# A nanobody against ubiquitin-related modifier 1

The target is ubiquitin-related modifier 1 from Pleosporineae: MSDDATIPITIEFSGGLEILFANQKKYNLSLPTKDESGEPATVAFLVRYLCDHIMKDPRKELFVLDDTVRPGILVLINEADWELEGEDKYQVQKDDHIMFVSTLHGG

The starting binder is a nanobody (VHH): QVQLQESGGGLVQAGGSLRLSCVASGRTSDNDMNVWFRQAPGKERKFVAAIGDERITLAESVKGRFTISRDNAKNTVHLQMNSLKPEDTAVYYCHSFDYEIREHYWGKGTQVTVSS

A model of the two together, with the target as the first chain:
């Protein structure tokens, strides 16, 4: 028997991206603390987790490219641009609020 | 190269209003997402508002008080700030992201100071 430690986080989708996630803008998740390789969970792992467990729409290419967020999606970690936090290598922390903002729209 | 210039900052009493402008010069794209960030002394730069393909996202702390808009004819983005609080005191930075060439651009910032 293995017990996987998890941490509570809040995920928010905006700018039309919520369409891929059942039109639900906010998710309260219990994220595993370790990725598939046993390394600490990063934003890169979080993105895979969202695609594998949360996303309801089959159009994954509107959210991810090459295992990271699609170019043009703004990623905010506790309201700071992820560029300032190490981008997809940022280790997710308990009670983080991570927001994905896209101009995803038909137009 | 795109160059961004903020203006409209200054000193204002709590409860007052300011309108920030960000003017883009050089090559611009209709697909740009424009973002306002702010940085209080000793703090990290924090998200305020974003506008893209007519979609708007506001930080929770400013919803109902701030409005973002874009005038494409003048290559200008505005941040209308109403009901200002001392907590809004910060340098406000304009940011643009060009989706076609995947480039980020930052302005030099404009100081907003809200006194009680």
């Amino acid at each position: 028997m293995s017990d996987d430690a998890t941490i509570p986080i809040t995920i928010e989708f905006s700018g039309g991206l919520e369409i891929l996630f059942a039109n639900q803008k906010k998710y309260n998740l219990s994220l595993p603390t370790k990725d598939e390789s046993g390394e600490p969970a990063t934003v890169a792992f979080l993105v895979r987790y969202l695609c594998d467990h949360i996303m309801k729409d089959p159009r994954k290419e509107l959210f991810v490219l090459d295992d990271t967020v699609r170019p043009g999606i703004l990623v905010l970690i506790n309201e700071a641009d992820w560029e300032l936090e190490g981008e997809d290598k940022y280790q997710v922390q308990k009670d983080d609020h991570i927001m994905f903002v896209s101009t995803l729209h038909g137009g | 190269q795109v160059q961004l210039q903020e203006s409209g900052g200054g000193l204002v009493q709590a409860g007052g209003s300011l309108r920030l402008s960000c003017v883009a010069s050089g090559r611009t794209s209709d697909n740009d997402m424009n973002v306002w960030f702010r940085q209080a002394p000793g703090k990290e730069r924090k998200f305020v508002a974003a506008i893209g393909d007519e979609r708007i996202t506001l930080a929770e702390s400013v919803k109902g008080r701030f409005t973002i808009s874009r005038d494409n004819a003048k290559n200008t983005v505005h941040l209308q700030m109403n009901s200002l609080k001392p907590e809004d005191t910060a340098v406000y930075y304009c940011h643009s992201f060009d989706y076609e060439i995947r480039e980020h651009y930052w302005g030099k910032g404009t100081q907003v100071t809200v006194s009680s």

The site centers on target strands bearing S14, L74, L76 and V101, bordered by loops that include G15, G16, P71, G72, E79 and T103. The nanobody meets it with its framework and all three CDR loops. Numbering is sequential along each chain, with no antibody scheme applied.

All structures and outcomes here come from computation, not measurement. Each trial mutates the best binder so far, called the current lead.

## Trial 1: V35->I

The binder's V35, in CDR1, rests against target L74. In comparison to the current lead, the binder carrying V35->I shows a predicted loss of affinity. No reliable pose emerges. Isoleucine is just one carbon larger, so the space beside L74 may already be full.

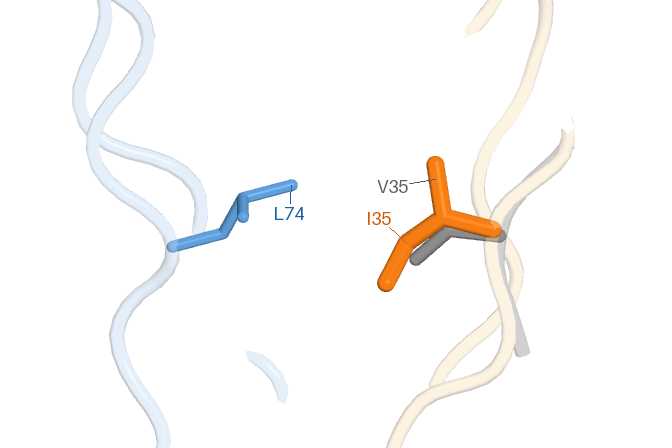
V35->I beside target L74, with the old side chain gray, the new one orange and target residues blue. Throughout, dashed lines are the polar contacts of just the one model drawn; a bond that most other predictions lack is treated as absent in the text.

## Trial 2: T57->R

In CDR2, T57 hydrogen-bonds to target S14 and packs against both S14 and V101. Introducing T57->R sharply lowers the predicted affinity, and the binder cannot be placed with confidence. A long, charged side chain probably fits poorly where a compact threonine meets this partly nonpolar surface.

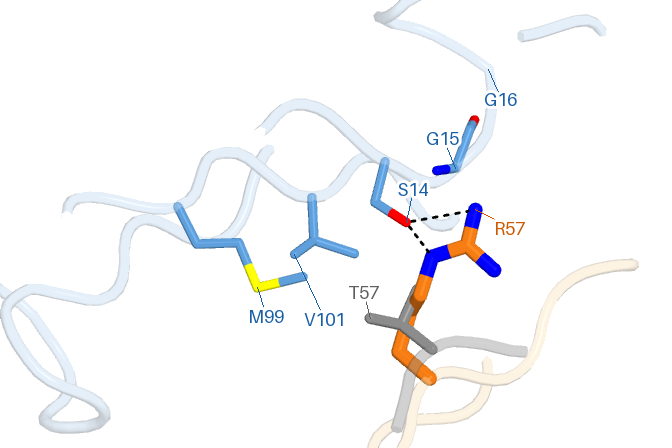
T57->R with target S14, G15, G16, M99 and V101.

## Trial 3: F97->W + Y99->K

Both positions lie in CDR3, where F97 contacts target G72 and Y99 only grazes target T103. F97->W + Y99->K greatly weakens predicted binding and leaves the pose uncertain. The larger ring could crowd the target loop, or the new charge could be unwelcome, but the two effects cannot be separated.

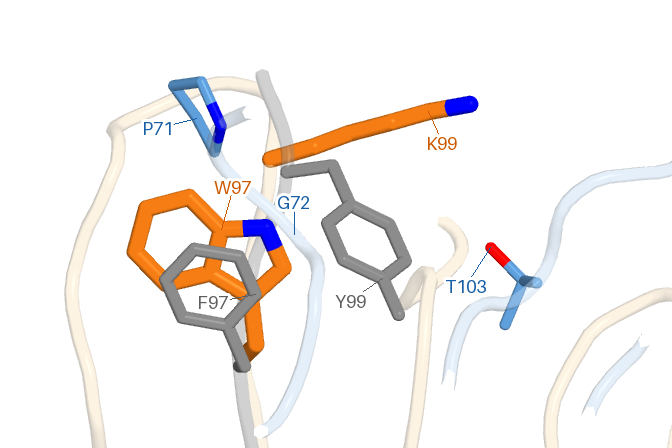
F97->W + Y99->K laid onto the earlier pose, near target P71, G72 and T103.

## Trial 4: T57->I + Y99->M

This pair replaces the binder's hydrogen-bond partner for target S14, along with the tyrosine that brushes target T103. Compared with the current lead, the binder carrying T57->I + Y99->M shows a large predicted loss of affinity. There is no dependable model of the complex. Isoleucine keeps threonine's branching but lacks its hydroxyl, a plausible cost, although the methionine may also contribute.

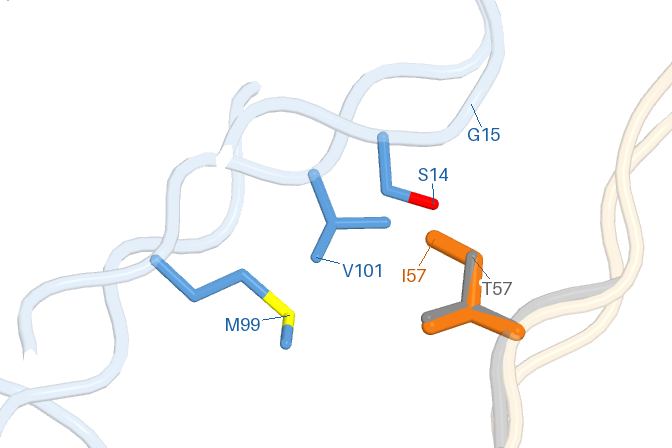
T57->I laid onto the earlier pose, near target S14, G15, M99 and V101.

## Trial 5: T57->Y

Tyrosine offers a hydroxyl on a much longer side chain than the threonine lying against target S14 and V101. Introducing T57->Y lowers the predicted affinity. The binder adopts a different pose, with Y57 against target L76, E79 and M99. The shift suggests that the ring is hard to accommodate in the original arrangement.

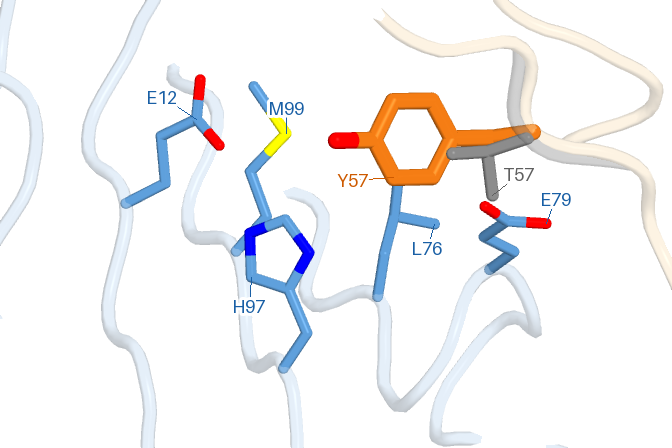
T57->Y with the old binder laid onto the new pose, near target L76, E79 and M99.

## Trial 6: F97->W + Y99->H

Tryptophan again replaces the CDR3 phenylalanine on target G72, while histidine replaces the tyrosine skimming target T103. F97->W + Y99->H is predicted to weaken binding severely, and no trustworthy pose results. Tryptophan is common to this trial and trial 3, which casts suspicion on its bulk, but both also remove Y99.

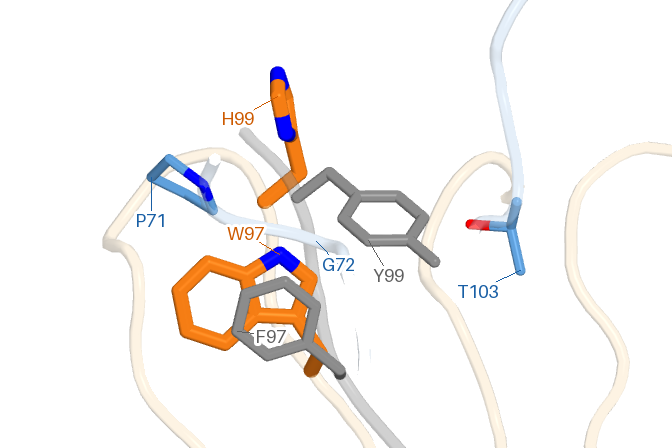
F97->W + Y99->H near target P71, G72 and T103.

## Trial 7: F97->M

Here the binder's F97 alone changes, giving up its ring against target G72 for a flexible, nonpolar chain. In comparison to the current lead, the binder carrying F97->M shows a large predicted gain in affinity. M97 packs on target L74, while binder M33 loses its contact with target T103. Methionine can probably bend toward the leucine in a way that a rigid ring cannot. This variant becomes the current lead.

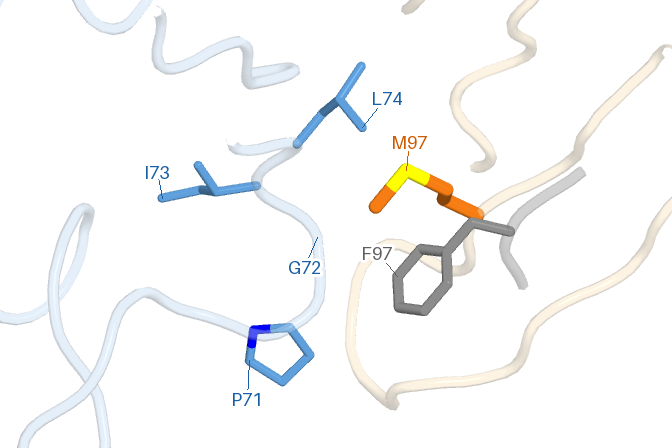
F97->M with target P71, G72, I73 and L74.

## Trial 8: G52->A + Y99->V

In the current lead, G52 of CDR2 makes only glancing contact with target T103, and Y99 lies against target H105. Introducing G52->A + Y99->V lowers the predicted affinity. A52 finds no consistent partner, and V99 packs on T103 instead of H105. The short valine may be a poor substitute for the tyrosine ring, though neither mutation is tested alone.

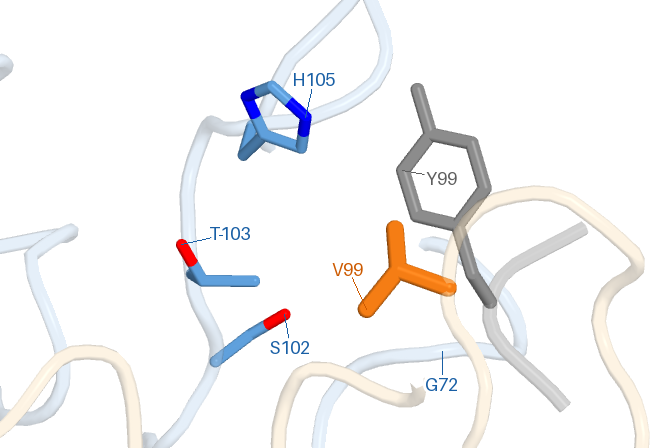
Y99->V with target G72, S102, T103 and H105.

## Trial 9: R55->K + T57->A

In CDR2, R55 lies across target G15 and G16, near the T57 hydrogen bond to target S14. R55->K + T57->A weakens predicted binding. K55 retains only G15, and A57 only target V101. Elsewhere, binder M33 regains target T103 and Y99 leaves target H105. Losing the S14 bond is a likely cost, but this trial cannot apportion the effect.

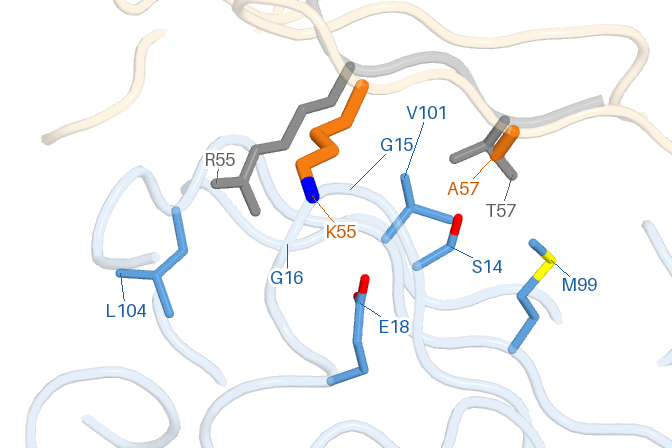
R55->K + T57->A with target S14, G15, G16 and V101.

## Trial 10: M33->W

The binder's M33, in CDR1, now sits against target V101. Relative to the current lead, the binder carrying M33->W shows a steep predicted loss of affinity. W33 reaches target G72, I73, L74 and T103, but M97 loses its hold on L74 and Y99 loses target H105. The bulky ring appears to displace CDR3, gaining contacts at its neighbors' expense.

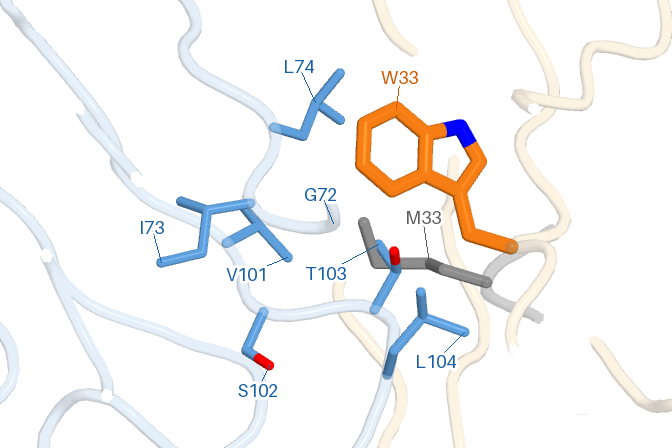
M33->W with target G72, I73, L74, V101 and T103.

## Trial 11: T57->A

This time the CDR2 threonine that meets target S14 and V101 is trimmed with R55 left in place. Introducing T57->A markedly lowers the predicted affinity. A57 touches target V101 and T103, but the S14 bond is gone and Y99 parts from target H105. Small size alone is evidently not enough, and the hydroxyl probably matters. The milder loss in trial 9 suggests that lysine at 55 offsets some of the cost.

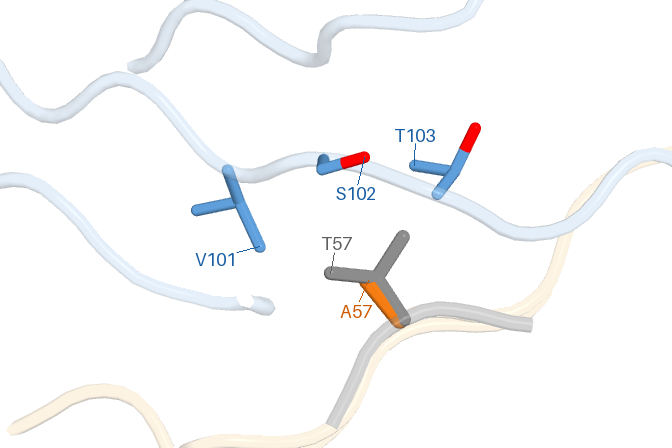
T57->A with the old binder laid onto the new pose, near target V101, S102 and T103.

## Trial 12: Y99->L

Leucine replaces the CDR3 tyrosine that packs against target H105. Y99->L is predicted to weaken binding. L99 settles on target G72, and binder N31 picks up a hydrogen bond to H105. A purely aliphatic side chain may be a poor match for the polar target residues around T103 and H105.

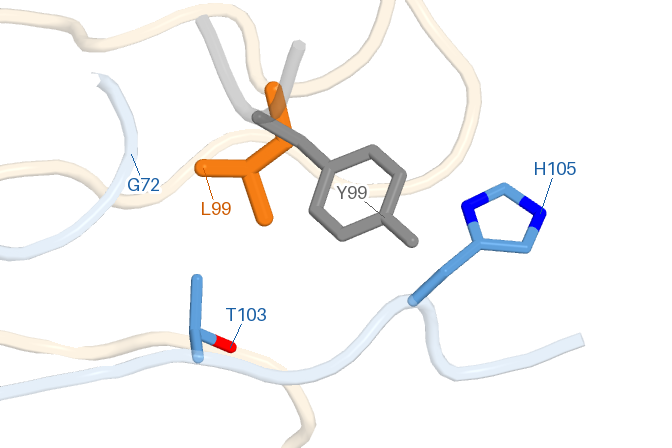
Y99->L with target G72, T103 and H105.

## Trial 13: Y99->Q

The same tyrosine, resting on target H105, now gives way to a polar amide. In comparison to the current lead, the binder carrying Y99->Q shows essentially no change in predicted affinity. Q99 hydrogen-bonds to target S102 and T103 and to the backbone of G72 and T103, while its own backbone bonds to target R70. Binder R55 also forms a salt bridge with target E18. These polar contacts seem only to compensate for the missing ring, and the current lead keeps Y99.

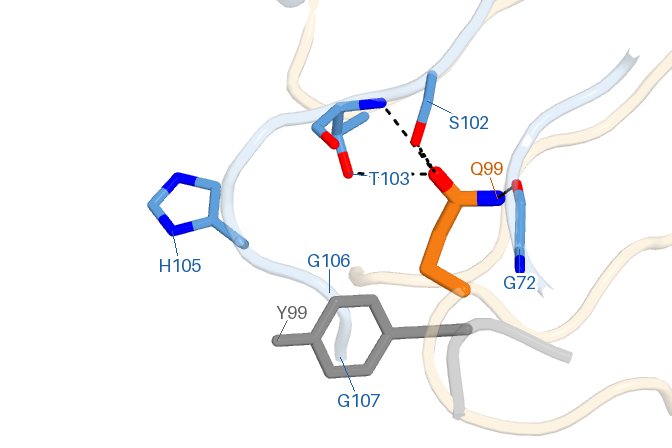
Y99->Q with target G72, S102, T103 and H105.

## Trial 14: T57->W

The largest side chain takes the place of the CDR2 threonine at target S14 and V101. Introducing T57->W lowers the predicted affinity substantially. W57 preserves a hydrogen bond to S14 and packs on target S14, G15 and V101. Binder R45 gains target L84, but R55 loses target G16 and Y99 loses target H105. A bond to S14 is thus insufficient, perhaps because the ring's bulk unsettles the surrounding fit.

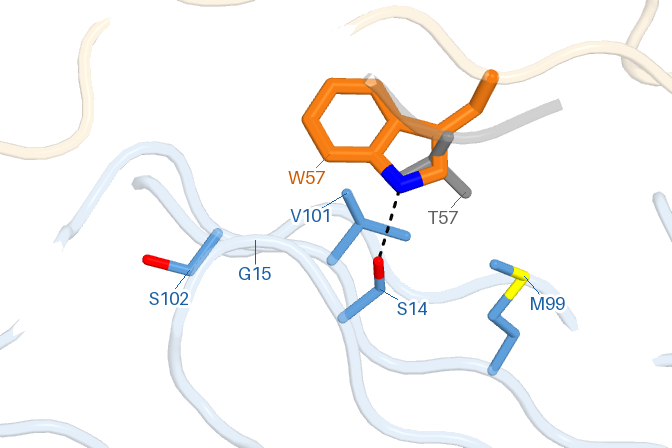
T57->W with target S14, G15, M99 and V101.

## Trial 15: R55->I

The long, charged R55 of CDR2 extends over target G15 and G16. R55->I strengthens predicted binding, although I55 packs on G15 alone. The contacts do not explain the gain. Possibly a compact, nonpolar side chain covers the glycine loop at less cost in flexibility and lost hydration. The mutation joins M97 in the current lead.

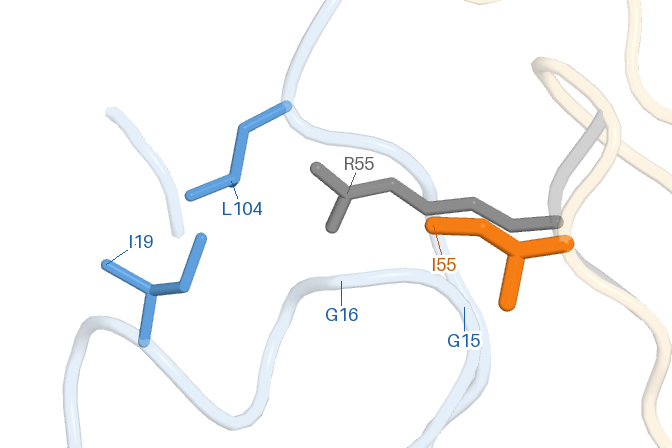
R55->I with target G15, G16, I19 and L104.

## Trial 16: G52->V + E100->Y

G52 in CDR2 scarcely reaches target T103, and E100 in CDR3 only skirts target R70, P71 and G106. Compared with the current lead, the binder carrying G52->V + E100->Y shows a predicted gain in affinity. V52 packs on T103, which also gains a hydrogen bond from binder D53 and packing from Y99. Y100 only brushes target P71 and H105, while binder F37 loses target L74 and D53 loses H105. A closer fit around T103 is a plausible explanation, but neither mutation can be credited alone. Both are carried forward.

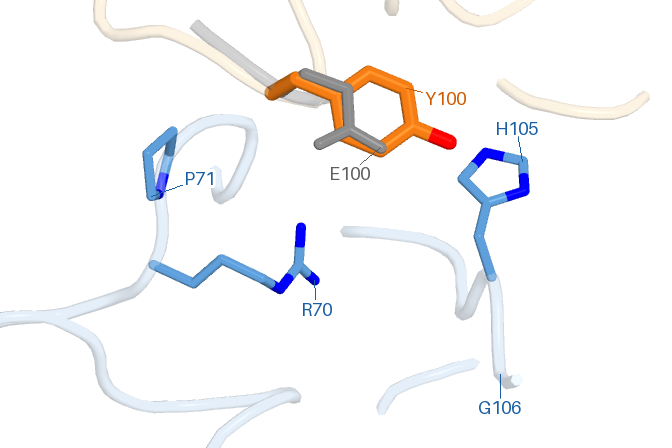
E100->Y with target R70, P71, H105 and G106.

## The resulting design

The best design overall carries G52->V + R55->I + F97->M + E100->Y: QVQLQESGGGLVQAGGSLRLSCVASGRTSDNDMNVWFRQAPGKERKFVAAIVDEIITLAESVKGRFTISRDNAKNTVHLQMNSLKPEDTAVYYCHSMDYYIREHYWGKGTQVTVSS

Its modelled interface is confident, and it is predicted to bind far more strongly than the starting nanobody.

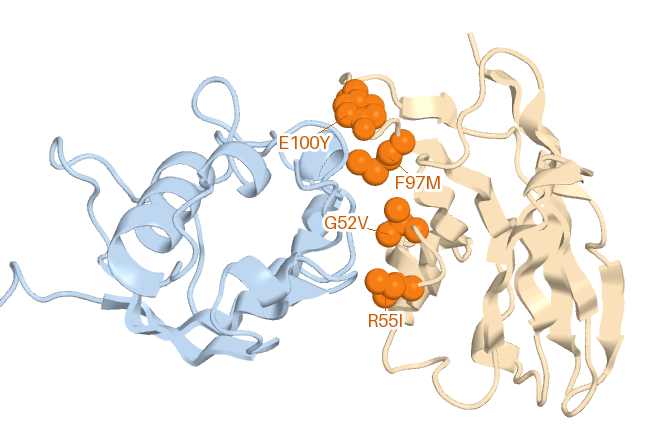
The whole final complex, with the target pale blue, the binder pale orange and side chains that differ from the start as orange spheres.

## What this target favors

The predictions favor closely fitted nonpolar side chains over target L74 and L76, supplied by binder M33, V35, F37, F47 and M97. Flexible methionine suits position 97, whereas extra bulk at 33 or 35 is disfavored. Around this core, the untested binder residues K46, F47 and D98 hydrogen-bond to the backbone of target N78, E79 and G72, respectively.

In CDR2, the predictions favor threonine at 57, small and able to bond to target S14, over every replacement tried. Isoleucine is preferred to arginine at 55, against target G15. Valine at 52, against target T103, is supported only together with tyrosine at 100.

At binder position 99, facing target R70, T103 and H105, the predictions favor a side chain that can hydrogen-bond, tyrosine or glutamine, over leucine. Throughout, they argue against adding large rings simply to enlarge the interface: every variant with a new tryptophan at 33, 57 or 97 fares much worse, even where the ring makes additional contacts.